# Reading a helical leucine surface, one nanobody change at a time

The surface this binder covers is helical and greasy down the middle: a band of leucines, edged by acidic, basic and polar side chains. A good partner has to bury the leucines and also get along with the charges around them. The target is a bacterial CARD domain-containing protein, and the binder is a nanobody, a single antibody domain that makes contact mostly through three loops. The structures and the outcomes below are all computed predictions; none of them has been measured at the bench.

Target sequence: MASIRRLKKDINYLTDEIVQHGLLINLLYQDVEDKVKDILETALEDRKELMQRVCAKKQTKGVYKQIRKDLIEKVDSSFEKLAELTK

Starting nanobody sequence: QVQLVESGGGLVQAGGSLRLSCTASGRTYSIELTAWFRQAPGKEREFLATVAGRNGRTYYMDSVKGRFTISRDKGKNTVYLQMDSLKPEDTAVYYCTATTRLNLFDYYWGQGTQVTVSS

Folding the sequences together gives this model.
């Protein structure tokens, strides 16, 4: 089981990767700014929500496993949306 | 609000090296990405390299990979472009640009610095 510290690191690391990739796409491709903006804003809000859940005072059994599952799903969705802009 | 100033340009002989600096002022804590571009007369602005403001990850276009290195100085709010093995084709005005967490798509641009590579 990953530690809480590792989960916080993963949330931040993966969110930073999405933001960097989106900003790079916006530098490389024309006419994608509004779509990239929407994708990145969603990713940043997802980070905020996930981090709030990790840091909540009251924790239940299995909550960190569920947070990690949600993180992977949200990250995969964001990268898929970004990849669609490059076609 | 971020202001960028490029420096370090000049005249250099082919095969030589230059180090460009991009110094940021203002609310520099929020810089998410800094990138270098160049523009030769009559040509479109060309993207060269970028560095992420938080994790330091870099990306290079193939045209400069292996010859140019982007890096940053955490303490001085400065991003560098080390240019080695310079060629006359590298002659251009070099610009840095940045975006911030608060204004992800409002790119701040410097005024540029001229690099001239003589044969």
């Amino acid at each position: 089981m990953a530690s809480i510290r590792r989960l916080k690191k993963d949330i931040n690391y993966l969110t930073d990767e999405i933001v960097q990739h989106g900003l790079l796409i916006n530098l490389l491709y024309q006419d994608v700014e509004d779509k990239v903006k929407d994708i990145l804003e969603t990713a940043l809000e997802d980070r905020k929500e996930l981090m709030q859940r990790v840091c909540a005072k009251k924790q239940t059994k299995g909550v960190y496993k569920q947070i990690r599952k949600d993180l992977i799903e949200k990250v995969d969705s964001s990268f898929e949306k970004l990849a669609e802009l490059t076609k | 609000q971020v202001q960028l100033v490029e420096s370090g340009g000049g005249l250099v002989q082919a095969g030589g090296s230059l180090r460009l600096s991009c110094t940021a002022s203002g609310r520099t804590y929020s810089i998410e990405l800094t990138a270098w571009f160049r523009q030769a007369p009559g040509k479109e602005r060309e993207f060269l390299a970028t560095v992420a403001g938080r994790n330091g990850r870099t990306y290079y276009m193939d045209s400069v990979k292996g010859r140019f290195t982007i890096s940053r100085d955490k303490g001085k709010n400065t991003v560098y472009l080390q240019m080695d093995s310079l060629k006359p084709e590298d002659t251009a005005v070099y610009y840095c640009t940045a975006t911030t967490r608060l204004n992800l798509f409002d790119y701040y641009w410097g005024q540029g610095t001229q690099v001239t590579v003589s044969s």

Residues are numbered sequentially along each chain, so the nanobody numbers do not follow an antibody scheme.

In the starting design, the nanobody's Leu33, in the first loop, sits against the target's Leu23. Phe37 and Phe47, from the framework, cover target Leu24, Leu27 and Leu28, with Tyr59 beside them on Leu24. In the second loop, Arg54 and Arg57 form salt bridges with target Asp16 and Glu17. In the third loop, Phe105 reaches a patch that includes target Leu23, Lys37 and Leu40, while Tyr107 rests on Leu27 and hydrogen-bonds to Asn26.

## 1. Tyr59→Phe

This mutant changes Tyr59, at the edge of the second loop, to phenylalanine, and its predicted affinity is about the same. The tyrosine lies against the target's Leu24; the phenylalanine keeps that contact and adds Leu28. Losing a polar hydroxyl should suit a leucine surface, but the ring was already doing most of the work, which may be why so little changes. The best design so far remains the starting one.

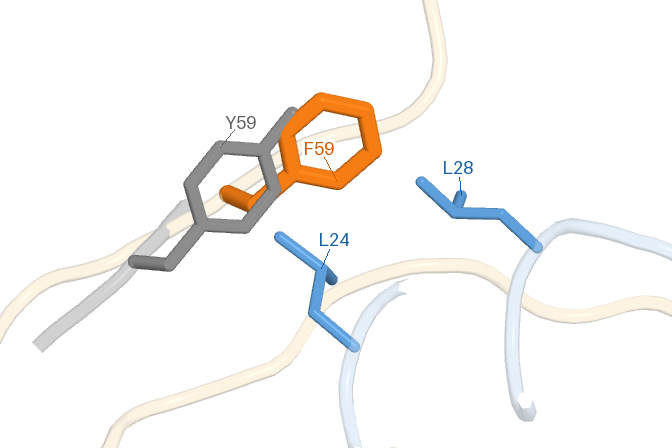
Tyr59→Phe beside target Leu24 and Leu28, with the old side chain in gray, the new one in orange and the target's residues in blue. These views use one predicted model apiece and draw its polar contacts as dashes; the discussion ignores those that don't recur across predictions.

## 2. Arg54→Ser

Here Arg54, in the second loop, becomes serine, with no real change in predicted binding. The arginine makes a salt bridge with the target's Asp16 but also sits close to Arg47, another positive charge. The serine only grazes Asp16. One plausible inference is that the attraction and the repulsion roughly offset each other, so removing both costs little. Arg54 stays in the best design so far.

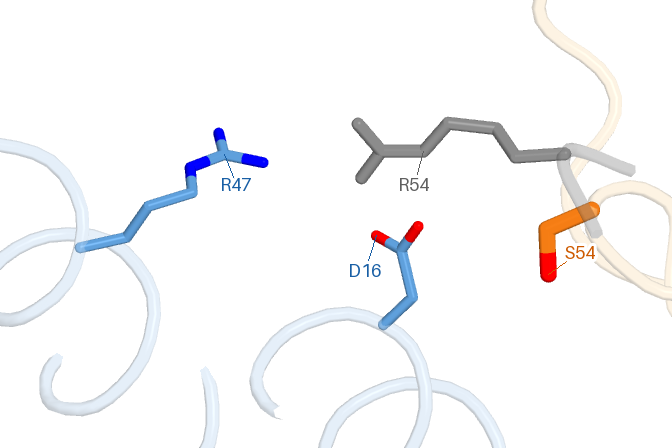
Arg54→Ser near target Asp16 and Arg47.

## 3. Tyr59→Phe, Leu102→Asp and Phe105→Tyr

This mutant brings back Tyr59→Phe and adds two changes in the third loop, Leu102→Asp and Phe105→Tyr. Together they are predicted to improve binding. Phe59 again touches the target's Leu24 and Leu28. Position 102 has no steady contact with the target before or after. At 105, the phenylalanine spreads over Leu23, Asn26, Glu33, Val36, Lys37 and Leu40, whereas the tyrosine settles on Lys37, Leu40 and Glu41. A tyrosine can pair a greasy ring with a polar tip, which may suit this mixed patch. Still, the gain belongs to the set: Tyr59→Phe alone made little difference, and the other two are not separated. All three changes carry forward.

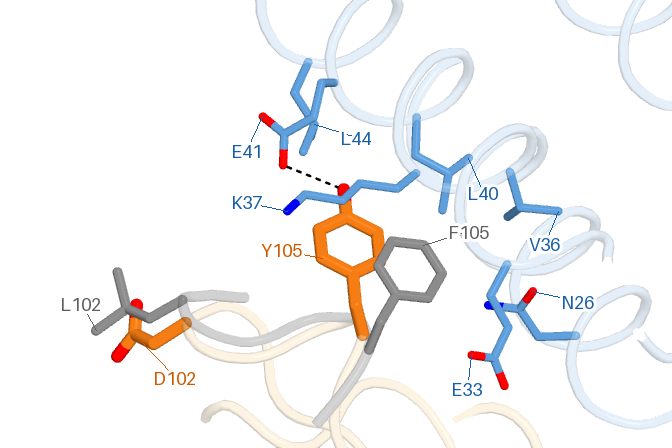
Phe105→Tyr and Leu102→Asp, with target Asn26, Glu33, Val36, Lys37, Leu40, Glu41 and Leu44.

## 4. Glu32→Arg, Leu33→Ser and Thr50→Asn

Two changes in the first loop, Glu32→Arg and Leu33→Ser, join Thr50→Asn in the second. The mutant's predicted affinity is far lower. Beforehand, Glu32 hydrogen-bonds to the target's Gln20 through both its side chain and its backbone, Leu33 sits against Leu23 and Leu27, and Thr50 lightly touches Leu24 and Leu27. Afterward, the model no longer places any of the three with confidence. Swapping a greasy leucine for a small polar serine is a likely contributor, but this mutant cannot divide the blame. None of the changes is kept.

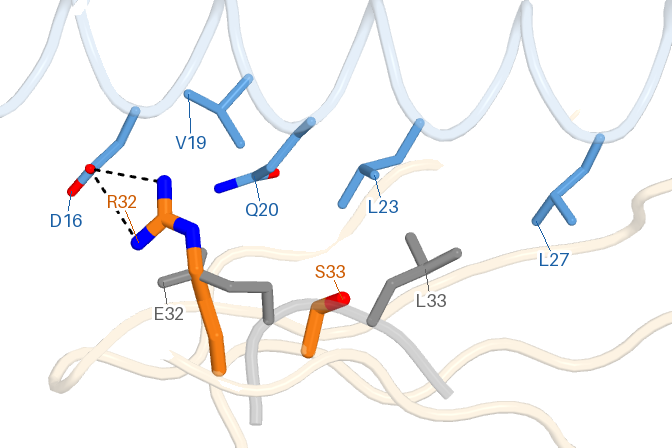
Glu32→Arg and Leu33→Ser, with target Asp16, Val19, Gln20, Leu23 and Leu27.

## 5. Tyr107→Trp

Tyr107, near the end of the third loop, becomes tryptophan, and the change is predicted to improve binding. Both side chains rest on the target's Leu27, and the nanobody's Leu33 gives up its own contact with that same leucine. The contact pattern therefore does not explain the gain by itself. Tryptophan's larger aromatic surface may simply cover Leu27 better. Trp107 joins the best design so far.

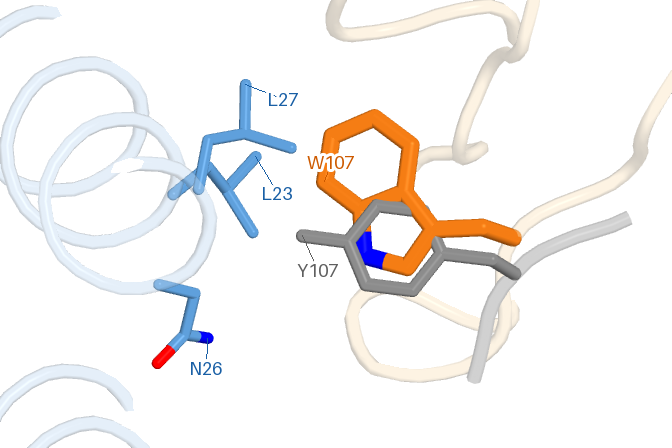
Tyr107→Trp beside target Leu23, Asn26 and Leu27.

## 6. Glu32→Phe

Replacing Glu32, in the first loop, with phenylalanine raises predicted affinity. The glutamate sits against the target's Val19 and Leu23, but its negative charge lies close to another, Asp16. The phenylalanine touches Asp16, Val19, Gln20 and Leu23. Nearby, the nanobody's Arg101 gains a salt bridge with Asp16, though it also comes close to Arg47, while Thr99 and Leu104 lose their contacts with Leu23. The likely benefit is twofold: a repulsive charge goes, and a greasy ring arrives. Phe32 is carried forward.

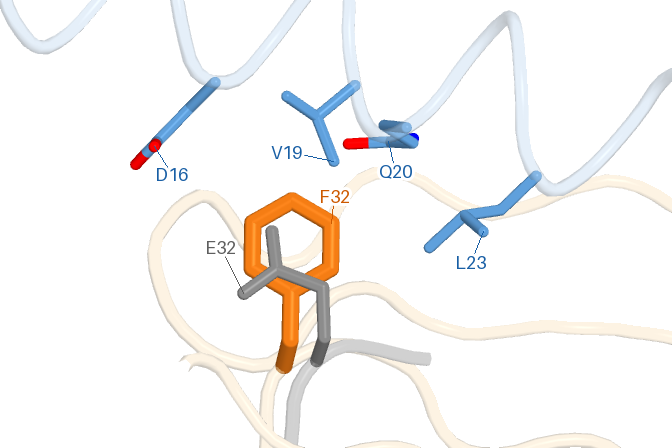
Glu32→Phe among target Asp16, Val19, Gln20 and Leu23.

## 7. Leu104→Tyr

Leu104, in the third loop, becomes tyrosine, leaving predicted affinity about level. The leucine sits on the target's Val19; the tyrosine reaches Val19, Leu23 and Leu44. Meanwhile, the neighboring Tyr105 loses its packing against Glu41. The new contacts may be partly paid for by that loss. Leu104 stays.

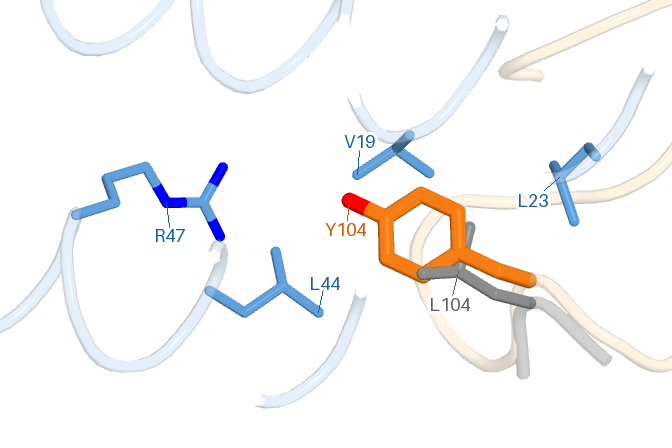
Leu104→Tyr near target Val19, Leu23, Leu44 and Arg47.

## 8. Leu33→Ser

This mutant makes a single change in the first loop, Leu33→Ser, and it is predicted to impair binding severely. The leucine lies against the target's Leu23, and the serine keeps no steady contact with the target at all. Asn55, in the second loop, also loses its hydrogen bond to Gln20. A short, polar side chain is a poor substitute for leucine beside another leucine. The result also suggests that Leu33→Ser could account for much of the drop in the earlier triple mutant, whose Glu32→Arg and Thr50→Asn remain untested alone. Leu33 is retained.

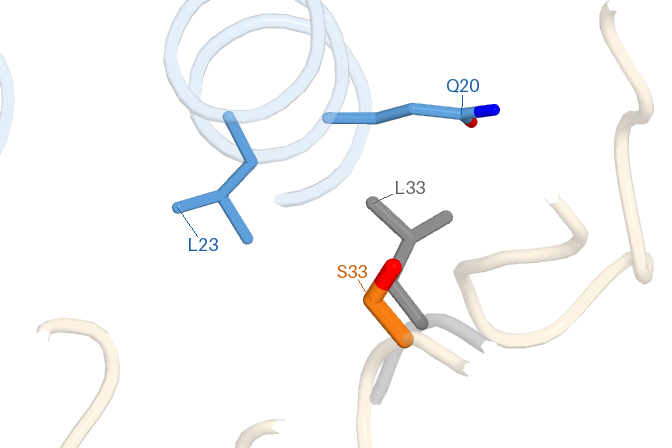
Leu33→Ser beside target Gln20 and Leu23.

## 9. Tyr105→Phe

Tyr105, in the third loop, goes back to phenylalanine, and predicted binding hardly moves. The tyrosine sits on the target's Lys37, Leu40 and Glu41 and hydrogen-bonds to Glu41. The phenylalanine loses Glu41 but picks up Leu23 while keeping Lys37 and Leu40. Greasy contact seems to make up for the lost polar one, so the aromatic ring appears to matter more than the hydroxyl. The best design so far keeps Tyr105.

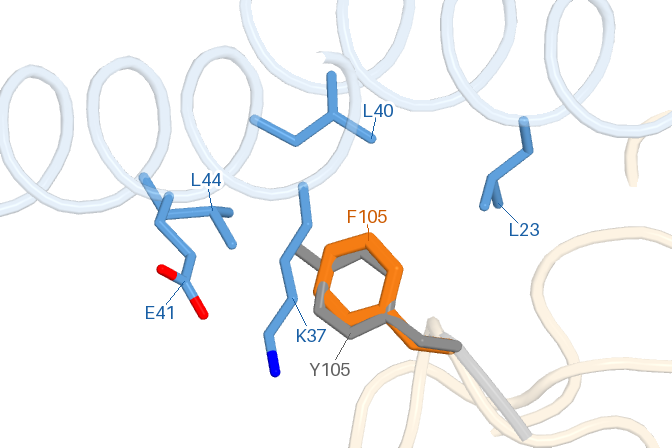
Tyr105→Phe with target Leu23, Lys37, Leu40, Glu41 and Leu44.

## 10. Phe59→Asp

Phe59 becomes aspartate, and predicted affinity is lower. The phenylalanine covers the target's Leu24 and Leu28; the aspartate touches only Leu24. Two hydrogen bonds from neighboring nanobody residues also vanish, Asn55 to Gln20 and Arg57 to Tyr13. A charged side chain gains little from leucines, which probably explains part of the loss. Phe59 remains.

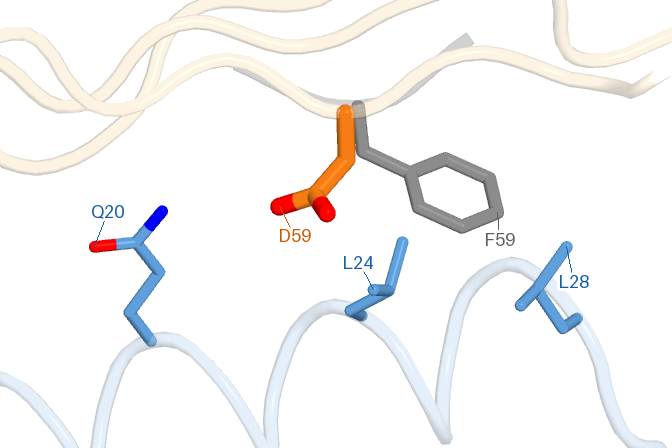
Phe59→Asp near target Gln20, Leu24 and Leu28.

## 11. Thr99→Asn

At the start of the third loop, Thr99 becomes asparagine, a change predicted to impair binding. Both side chains only brush the target's Leu23, and no other contact shifts. The contacts do not explain this result. Thr99 stays in place.

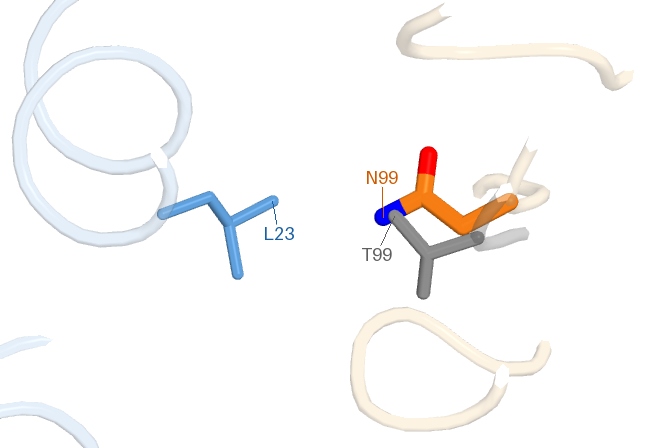
Thr99→Asn beside target Leu23.

## 12. Tyr105→Lys

With lysine in place of Tyr105, predicted affinity falls sharply. The tyrosine's contacts with the target's Lys37, Leu40 and Glu41 give way to a side chain the model cannot place reliably. Lysine could in principle attract Glu41, but it has no aromatic ring and brings a positive charge toward Lys37. Since phenylalanine and tyrosine score alike here, the missing ring is the likelier problem. Tyr105 is kept.

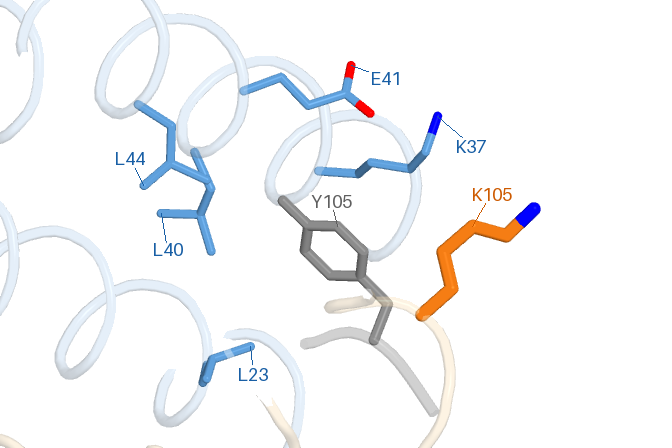
Tyr105→Lys with target Leu23, Lys37, Leu40, Glu41 and Leu44.

## 13. Ala52→Ile

Ala52, in the second loop, is enlarged to isoleucine, and the mutant is predicted to bind less well. Both side chains sit on the target's Gln20. The nanobody's Leu33 and Ala35 gain contact with Leu27, but Phe32 pulls away from Asp16 and Asn55 loses its hydrogen bonds to Glu17 and Gln20. The extra bulk may disturb these neighbors. Ala52 is left alone.

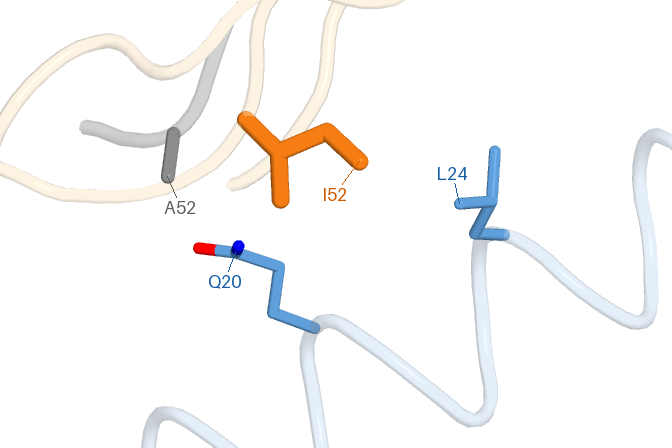
Ala52→Ile near target Gln20 and Leu24.

## 14. Leu33→Ile, Phe59→Tyr and Tyr105→Lys

Leu33→Ile, Phe59→Tyr and Tyr105→Lys are made together, and predicted affinity is far lower. The originals cover the target's Leu23, the Leu24 and Leu28 pair, and the Lys37, Leu40 and Glu41 patch; none of the replacements is confidently placed. Tyr105→Lys was already very costly alone, so it may be enough to explain the drop. The mutant says little about the two milder changes, and none is adopted.

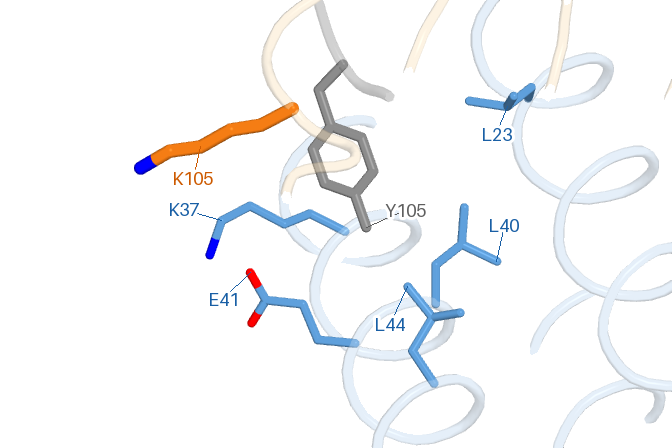
Tyr105→Lys, with target Leu23, Lys37, Leu40, Glu41 and Leu44.

## 15. Thr50→Gln, Thr99→Ile and Arg101→His

Thr50→Gln, in the second loop, is combined with Thr99→Ile and Arg101→His in the third. The set is predicted to impair binding. Gln50 only skims the target's Gln20, Leu24 and Leu27, while Ile99 gains firmer contact with Leu23. His101, however, has no steady contact, so Arg101's salt bridge with Asp16 is gone. Elsewhere, Arg54 makes a backbone hydrogen bond to Asp16, but Leu33 leaves Leu23, Phe47 leaves Leu28 and Asn55 loses Glu17. The lost salt bridge is a reasonable suspect, not a proven one. The best design so far is unchanged.

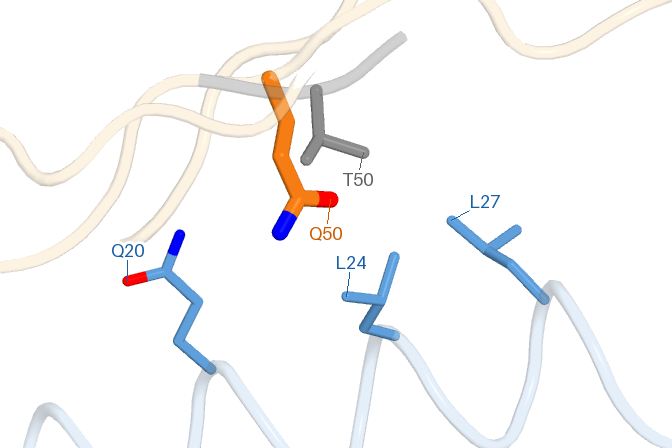
Thr50→Gln near target Gln20, Leu24 and Leu27.

## 16. Asn55→Asp

Asn55, in the second loop, becomes aspartate, and predicted affinity stays about the same. The asparagine hydrogen-bonds to the target's Glu17 and Gln20; the aspartate loses both bonds and places a negative charge near Glu17. Ala52 also leaves Gln20. Those contacts would suggest a penalty, so they do not explain the level result. Asn55 stays.

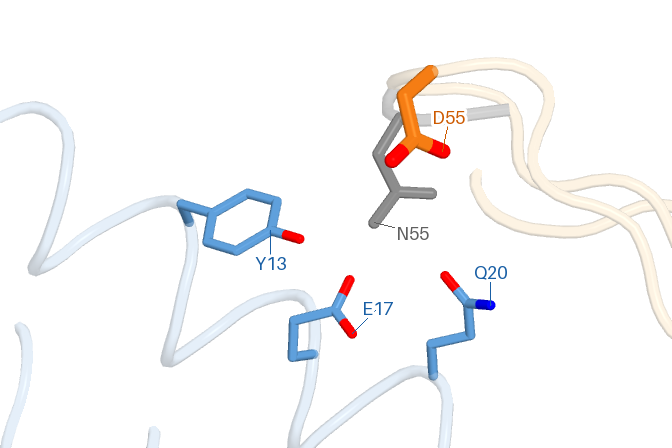
Asn55→Asp with target Tyr13, Glu17 and Gln20.

## The final design

The overall best is the design reached with Glu32→Phe. It carries Phe32, Phe59, Asp102, Tyr105 and Trp107, and its predicted affinity is far higher than that of the starting nanobody. Confidence in its modelled interface is moderate.

Final nanobody sequence: QVQLVESGGGLVQAGGSLRLSCTASGRTYSIFLTAWFRQAPGKEREFLATVAGRNGRTFYMDSVKGRFTISRDKGKNTVYLQMDSLKPEDTAVYYCTATTRDNLYDWYWGQGTQVTVSS

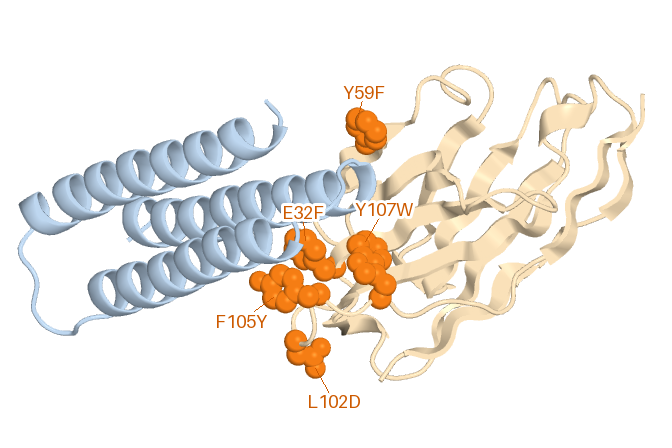
The whole final complex, with the target in pale blue, the binder in pale orange and the side chains that differ from the start as orange spheres.

## What this target wants from a binder

The predictions favor greasy side chains over the target's leucine band. Position 33 wants leucine against Leu23, and serine there is very costly. Position 59 wants an aromatic ring over Leu24 and Leu28: phenylalanine and tyrosine look similar, while aspartate is worse. Tryptophan at 107 is favored over tyrosine beside Leu27, and phenylalanine at 32 over glutamate, which sits too near Asp16.

Position 105 also needs an aromatic ring, either tyrosine or phenylalanine, over Lys37 and Leu40; lysine is strongly disfavored. Small residues do well at 52 and 99, where isoleucine and asparagine, respectively, lower predicted affinity.

Around the acidic edge, polar contacts look more forgiving. Asn55→Asp changes little, as did Arg54→Ser in the starting design. Arg101 may earn its place through Asp16, but its replacement was tested only alongside other changes. The value of Asp102 is likewise unresolved. The safest reading is to cover the leucines first, avoid polar or charged replacements there, and treat a salt bridge at the rim as a possible bonus rather than a guarantee.